The target is an ankyrin repeat domain-containing protein from Bacteroidota: MKRSQFIKGLGLGASALVVAPNTILGQEDKPAPYQKDIVQQFVGAGHRDLDKVKELLAEFPNLIYSSHDWGNGDFETAIGAGGHVGFKEMVNFLIDAGARPTLHALTMLGKTDLVKPVLEAYPQMLNTLGPHGFTFLHHAQRGKEDAAELLAYFESKGMKEIKIALK

The starting design is an 89-residue minibinder: SVEDELVEELLRMVAELMSKGEAVYMYIGDIVDKYIERVEERLGVRLTDKEKYELSDIVMDLVIEIDKKSSDVEAVEEILREFLRRLRE

In silico complex, binder last:
Amino acid sequence: MKRSQFIKGLGLGASALVVAPNTILGQEDKPAPYQKDIVQQFVGAGHRDLDKVKELLAEFPNLIYSSHDWGNGDFETAIGAGGHVGFKEMVNFLIDAGARPTLHALTMLGKTDLVKPVLEAYPQMLNTLGPHGFTFLHHAQRGKEDAAELLAYFESKGMKEIKIALK
Amino acid sequence: SVEDELVEELLRMVAELMSKGEAVYMYIGDIVDKYIERVEERLGVRLTDKEKYELSDIVMDLVIEIDKKSSDVEAVEEILREFLRRLRE
């Protein structure tokens, strides 16, 4: 049926054709969700593979906002993945690209002036968990020297656990 | 030595997990928990909370360097050996 240009170029400036009609914009349903496999690949790459993260964002820019459920509500974002492993270049890249930072990832980066005021205002958040059940103490430890001040802060609050199993 | 045996045991645990691909980082906390138990059993000690998260940090560094195929793997193995020796004292 369709000829190479007239129909398909629709919308496309075609000339030939055709293009048929490829342009029923005001009548279409919402776009499909991203495939779960692509989201999983993106979030997984956040642990270890900056080139893959960049490649996937070039094709699917809205992955920057995505979250993957590894099972039983263990949700992770790519920035959270970089956060709990201590991958500073990944986390900084994702922030610059528009990802929402988390308090846990900012803790790993050693951003005391961004993290501590929030935890002082909402002390109950000291117990909130990052991906896979990793605690604030864990994230400060993975930040090494950059997060030494926050590590001391969490130790002063009596934190002792690096991971608490998710329910 | 017992330290060499414990390092080799961790390397085998990590290698098995790496064979499962992207899931390594999902289970890295479980590896840490199991290894702490093995260290306590083999050395006849009980680790303090500080020793547990020091060991956790070394294990995570090792997993990451192995995953990156880094030349730093051997340096982290030596850090682990020294840590284990200190536990016996």

The site on the target mixes hydrophobic residues (W70, V85, F134, L137, I162) with histidines (H47, H84, H132, H138) and plenty of positive charge (R48, R142, K144, K160, K163), alongside polar Q141 and acidic E155. The binder meets it with its second and third helices. All structures and binding outcomes here come from computation, not measurement.

Round 1 applies Y25M/D67Y to the starting design and is predicted to diminish binding. In binder helix 2, Y25 rests against target H47 and V85, whereas methionine keeps only H47. In helix 3, tyrosine at 67 still touches target R48 but trades the aspartate's salt bridge for a backbone hydrogen bond. Either loss could be responsible.

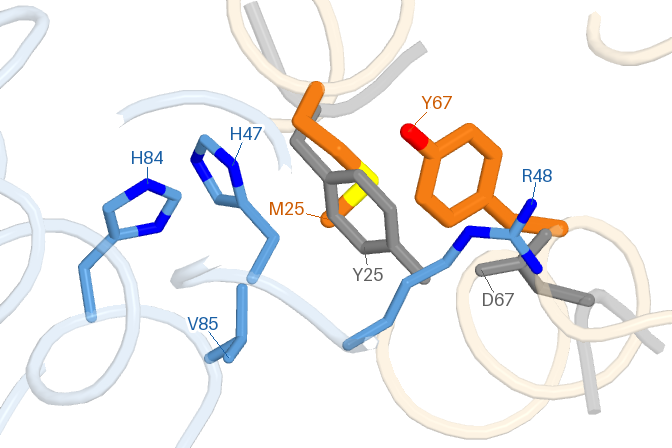
Y25M/D67Y near target H47, R48, H84 and V85, with old side chains in gray, new ones in orange and target residues in blue. Dashes in these pictures mark polar contacts in a single prediction; only those that persist from model to model count as bonds in the text.

In round 2, I28K is predicted to diminish binding sharply. The helix 2 isoleucine lies against target F134, and with lysine there the binder cannot be placed reliably. A charge is probably unwelcome beside that hydrophobic ring.

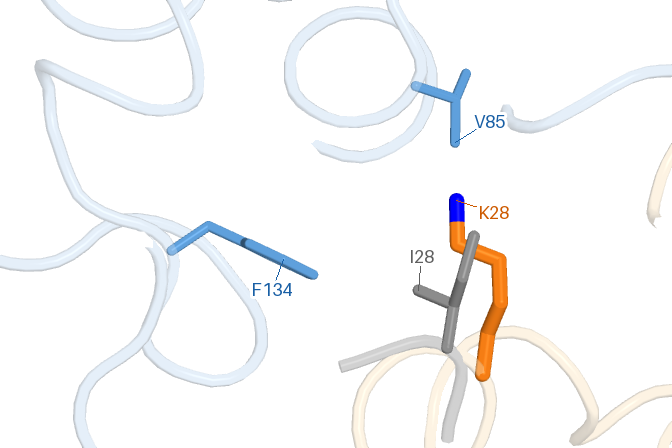
I28K beside target V85 and F134.

Round 3 brings A23N/M26A, which is predicted to boost binding and becomes the current lead. Binder loop position 23, previously without a lasting partner, now meets target W70. The alanine at 26 in helix 2 keeps W70 and adds target H132, although binder D61 loses its salt bridge to target K144. A smaller side chain may let this region settle closer, but neither substitution is tested alone.

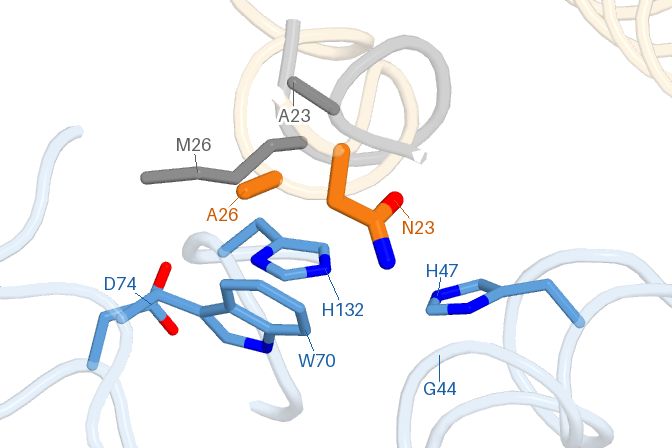
A23N/M26A among target G44, H47, W70, D74 and H132.

M60L, in round 4, is predicted to diminish binding. Both side chains reach from helix 3 to target V85 and R142, so the contacts offer no explanation. Flexible, unbranched methionine may simply fit better.

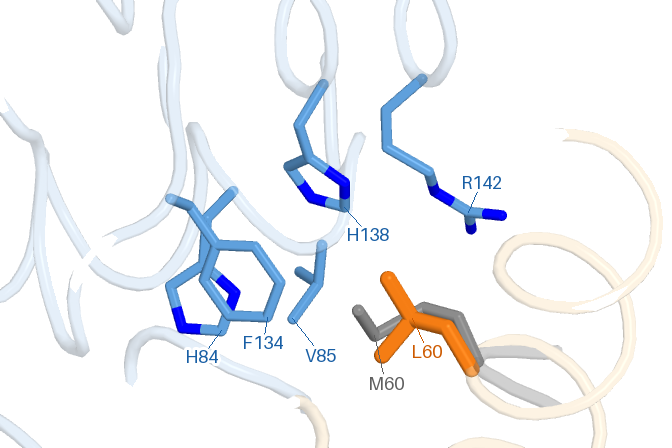
M60L with target H84, V85, F134, H138 and R142.

Round 5 combines A26N/D33E/D61E and is predicted to diminish binding greatly. In the current lead, A26 sits against target W70 and H132, D33 grazes target K163, and D61 pairs with target R142. The variant has no dependable bound arrangement. Each side chain grows, so crowding is plausible, but its source is unclear.

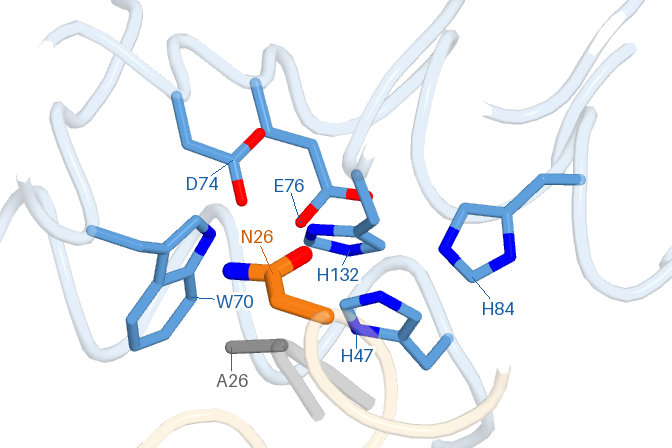
A26N, with the variant overlaid on the earlier design's pose, near target H47, W70, H84 and H132.

Round 6, D67F, is predicted to diminish binding. Like tyrosine before it, phenylalanine touches target R48 and makes a backbone hydrogen bond but cannot form the salt bridge. Elsewhere, the binder gains contacts with target Q40 and G44, while its N23, Y25 and I28 leave target W70, V85 and F134, respectively. R48 appears to prefer an acidic partner here.

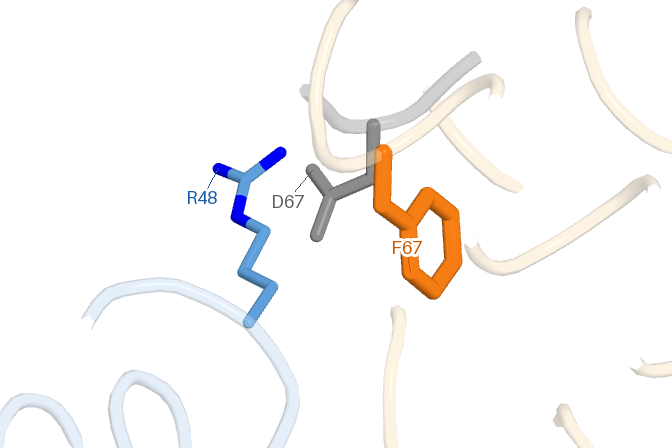
D67F next to target R48.

In round 7, the substitution Y25D is predicted to diminish binding severely. The tyrosine spans target H47, H84 and V85, while the aspartate variant yields no trustworthy complex. A short, charged side chain is probably a poor stand-in for that broad ring.

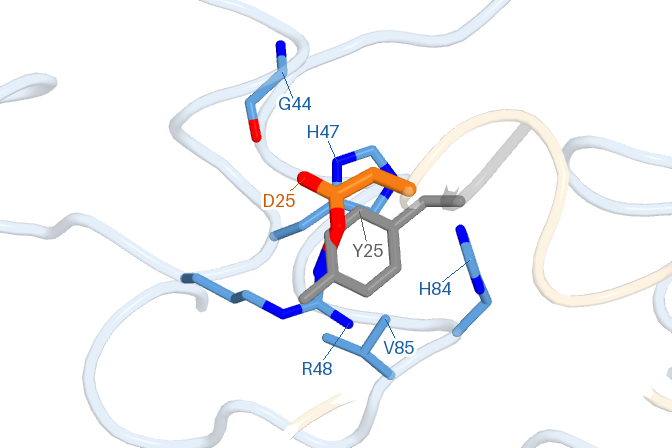
Y25D with target G44, H47, R48, H84 and V85.

Y25N/D33E/D57Q follows in round 8 and is predicted to diminish binding strongly. Binder N25 keeps target H47 and V85 but loses H84, and E33 has no lasting partner. In helix 3, Q57 hydrogen-bonds to target R142, where aspartate formed salt bridges with R142 and K144. Hydrophobic contacts with target F134, L137 and I162 also go, despite gains at binder M60 and D61. Losing the ring and losing the charge may both matter.

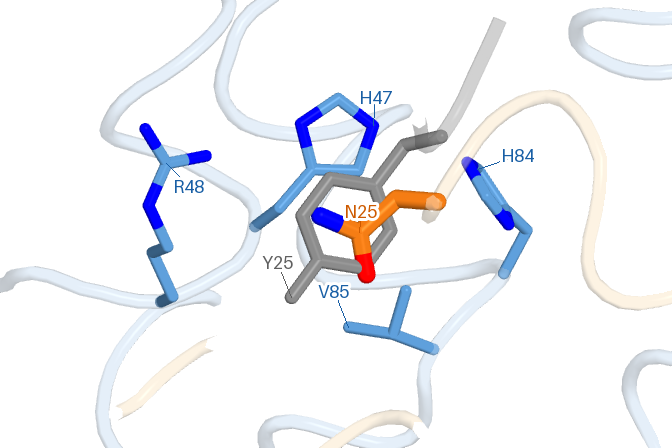
Y25N near target H47, R48, H84 and V85.

Round 9 introduces S56M, which is predicted to boost binding and joins A23N/M26A in the current lead. The helix 3 serine only brushes target I162, whereas methionine lies against F134, H138 and I162. The longer, nonpolar side chain seems to fill unused space, outweighing the lost contact between binder I28 and target F134.

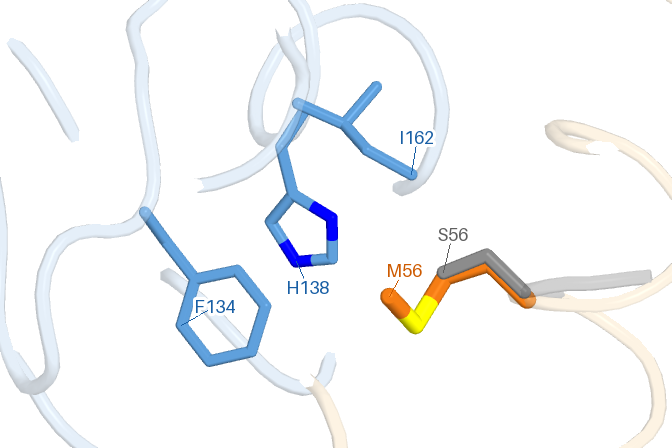
S56M with target F134, H138 and I162.

V7A/E9A, in round 10, is predicted to diminish binding. Neither helix 1 position engages the target before or after, and the binder actually gains contacts elsewhere, so the interface does not explain the result. An effect on the binder's own fold is possible.

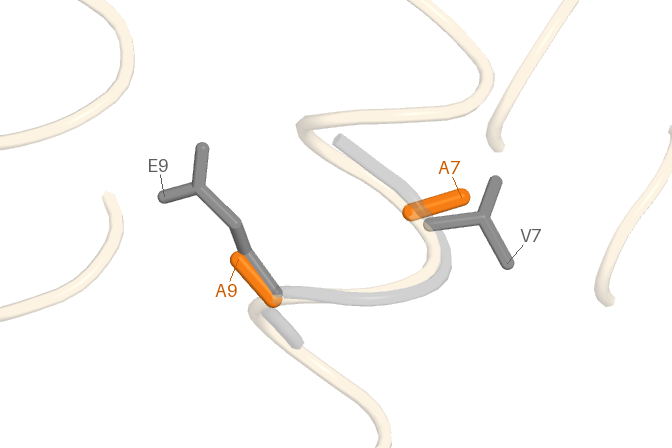
V7A/E9A, with no target residue close enough to be drawn.

Round 11 tests A26Y/D57S and is predicted to diminish binding substantially. Binder Y26 keeps target H132, reaches D74 and makes a backbone hydrogen bond to K163. Binder S57 hydrogen-bonds to target R142 but gives up the salt bridges to R142 and K144, and binder D30 loses its own to target K163. The added contacts apparently cannot replace these charge pairs, though the bulk at 26 could also be at fault.

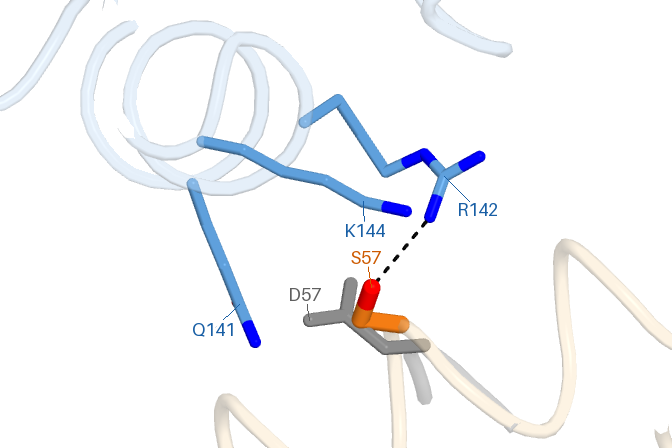
D57S beside target Q141, R142 and K144.

In round 12, Y25L/D49N is predicted to diminish binding. Leucine retains target H47 and V85 but misses R48, which the tyrosine touches in the current lead. In helix 3, asparagine at 49 replaces a salt bridge to target K160 with glancing contact, and the bridge from binder D30 to target K163 also disappears. Reduced coverage and weaker charge pairing are both possible causes.

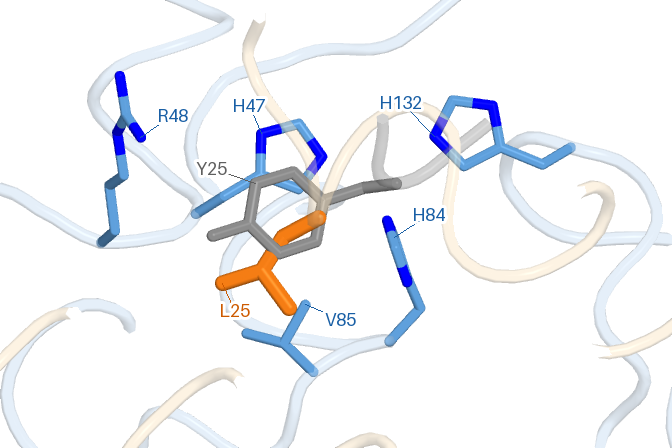
Y25L among target H47, R48, H84, V85 and H132.

K68F, the substitution in round 13, is predicted to diminish binding steeply. Lysine and phenylalanine at this helix 3 position both lean on target R48. Elsewhere, binder A26 shifts from target H132 to W70 and binder Y53 loses a hydrogen bond to the backbone of target K160, while binder N23 and I28 gain contacts. These mixed changes do not account for so large a drop.

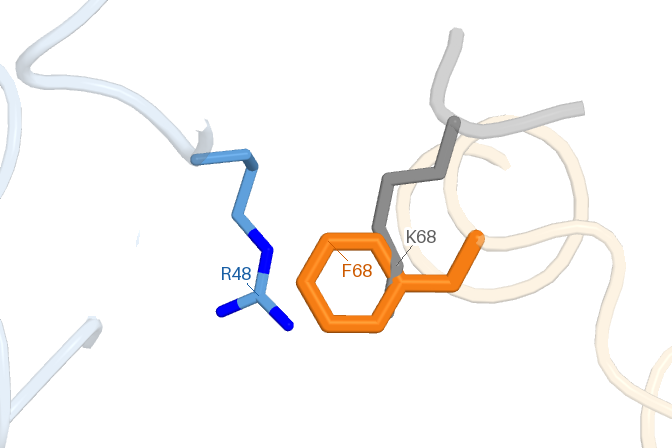
K68F next to target R48.

Round 14 tries Y25H, which is predicted to diminish binding sharply. Where tyrosine covers target H47, R48 and V85, histidine touches only H47. An aromatic ring alone seems insufficient, perhaps because this one is smaller and more polar.

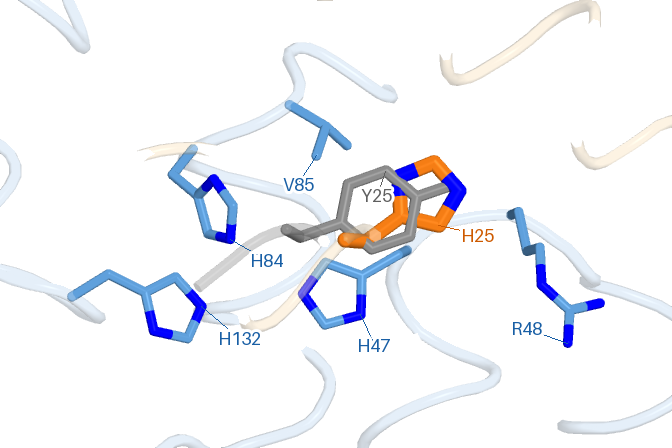
Y25H with target H47, R48, H84, V85 and H132.

In round 15, A15L/V45I/Y53R is predicted to boost binding and is carried forward. Binder positions 15, in helix 1, and 45, in a loop, remain without lasting target contacts. In helix 3, R53 keeps the tyrosine's contacts with target L137, Q141 and I162, and exchanges the hydrogen bond to the K160 backbone for one to Q141 and a salt bridge with E155. Arginine suits such a spot, with a hydrocarbon stem for the nonpolar surface and a charged tip for the acid. Binder N23 and A26 also gain hydrogen bonds to target G44 and H132, respectively. Because the substitutions arrive together, their shares of the gain are unknown.

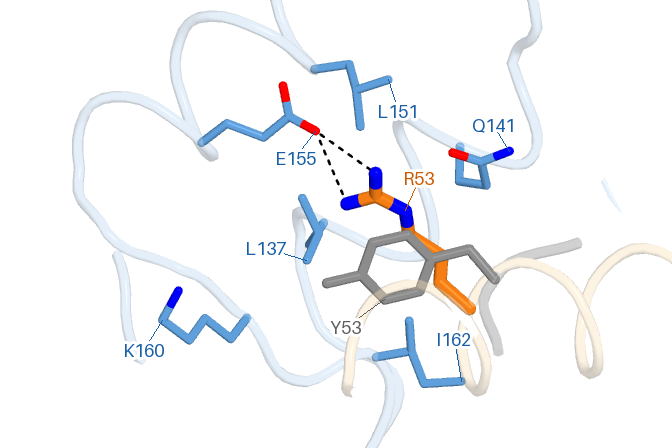
Y53R among target L137, Q141, L151, E155, K160 and I162.

The best design overall carries A15L/A23N/M26A/V45I/Y53R/S56M. It is predicted to bind far better than the starting design, and its interface is modelled with confidence.

Its sequence is: SVEDELVEELLRMVLELMSKGENVYAYIGDIVDKYIERVEERLGIRLTDKEKRELMDIVMDLVIEIDKKSSDVEAVEEILREFLRRLRE

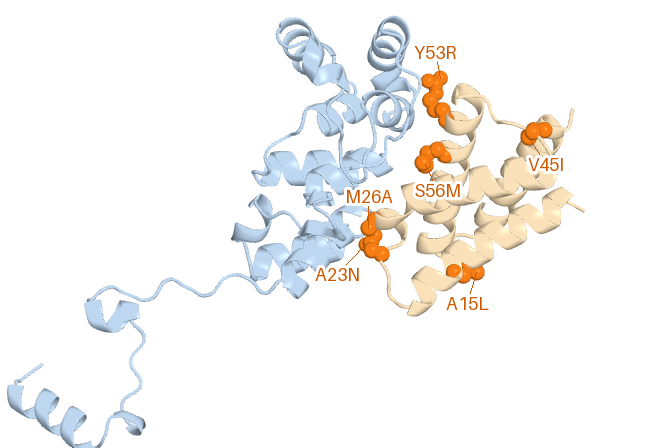
The whole final complex, with the target in pale blue, the binder in pale orange and side chains that differ from the start as orange spheres.

Against this target, the predictions favor hydrophobic coverage supported by acidic side chains. On the binder, that means tyrosine at 25 across target H47, R48 and V85, isoleucine at 28 beside target F134, and methionines at 56 and 60 to reach target F134, H138, I162 and V85. Among the binder's aspartates, D30 and D33 face target K163, D49 lies by K160, D57 and D61 pair with R142 and K144, and D67 pairs with R48. Binder N23 with a small A26 near target W70 is also favored, as is R53 near target E155, though these are supported only in combination with other substitutions.

The predictions argue against smaller replacements for binder Y25, lysine at 28, leucine at 60, and aromatic rings at 67 or 68. With less certainty, since the changes come in groups, they also discourage enlarging A26, neutralizing D49 or D57, and trimming V7 and E9 to alanine.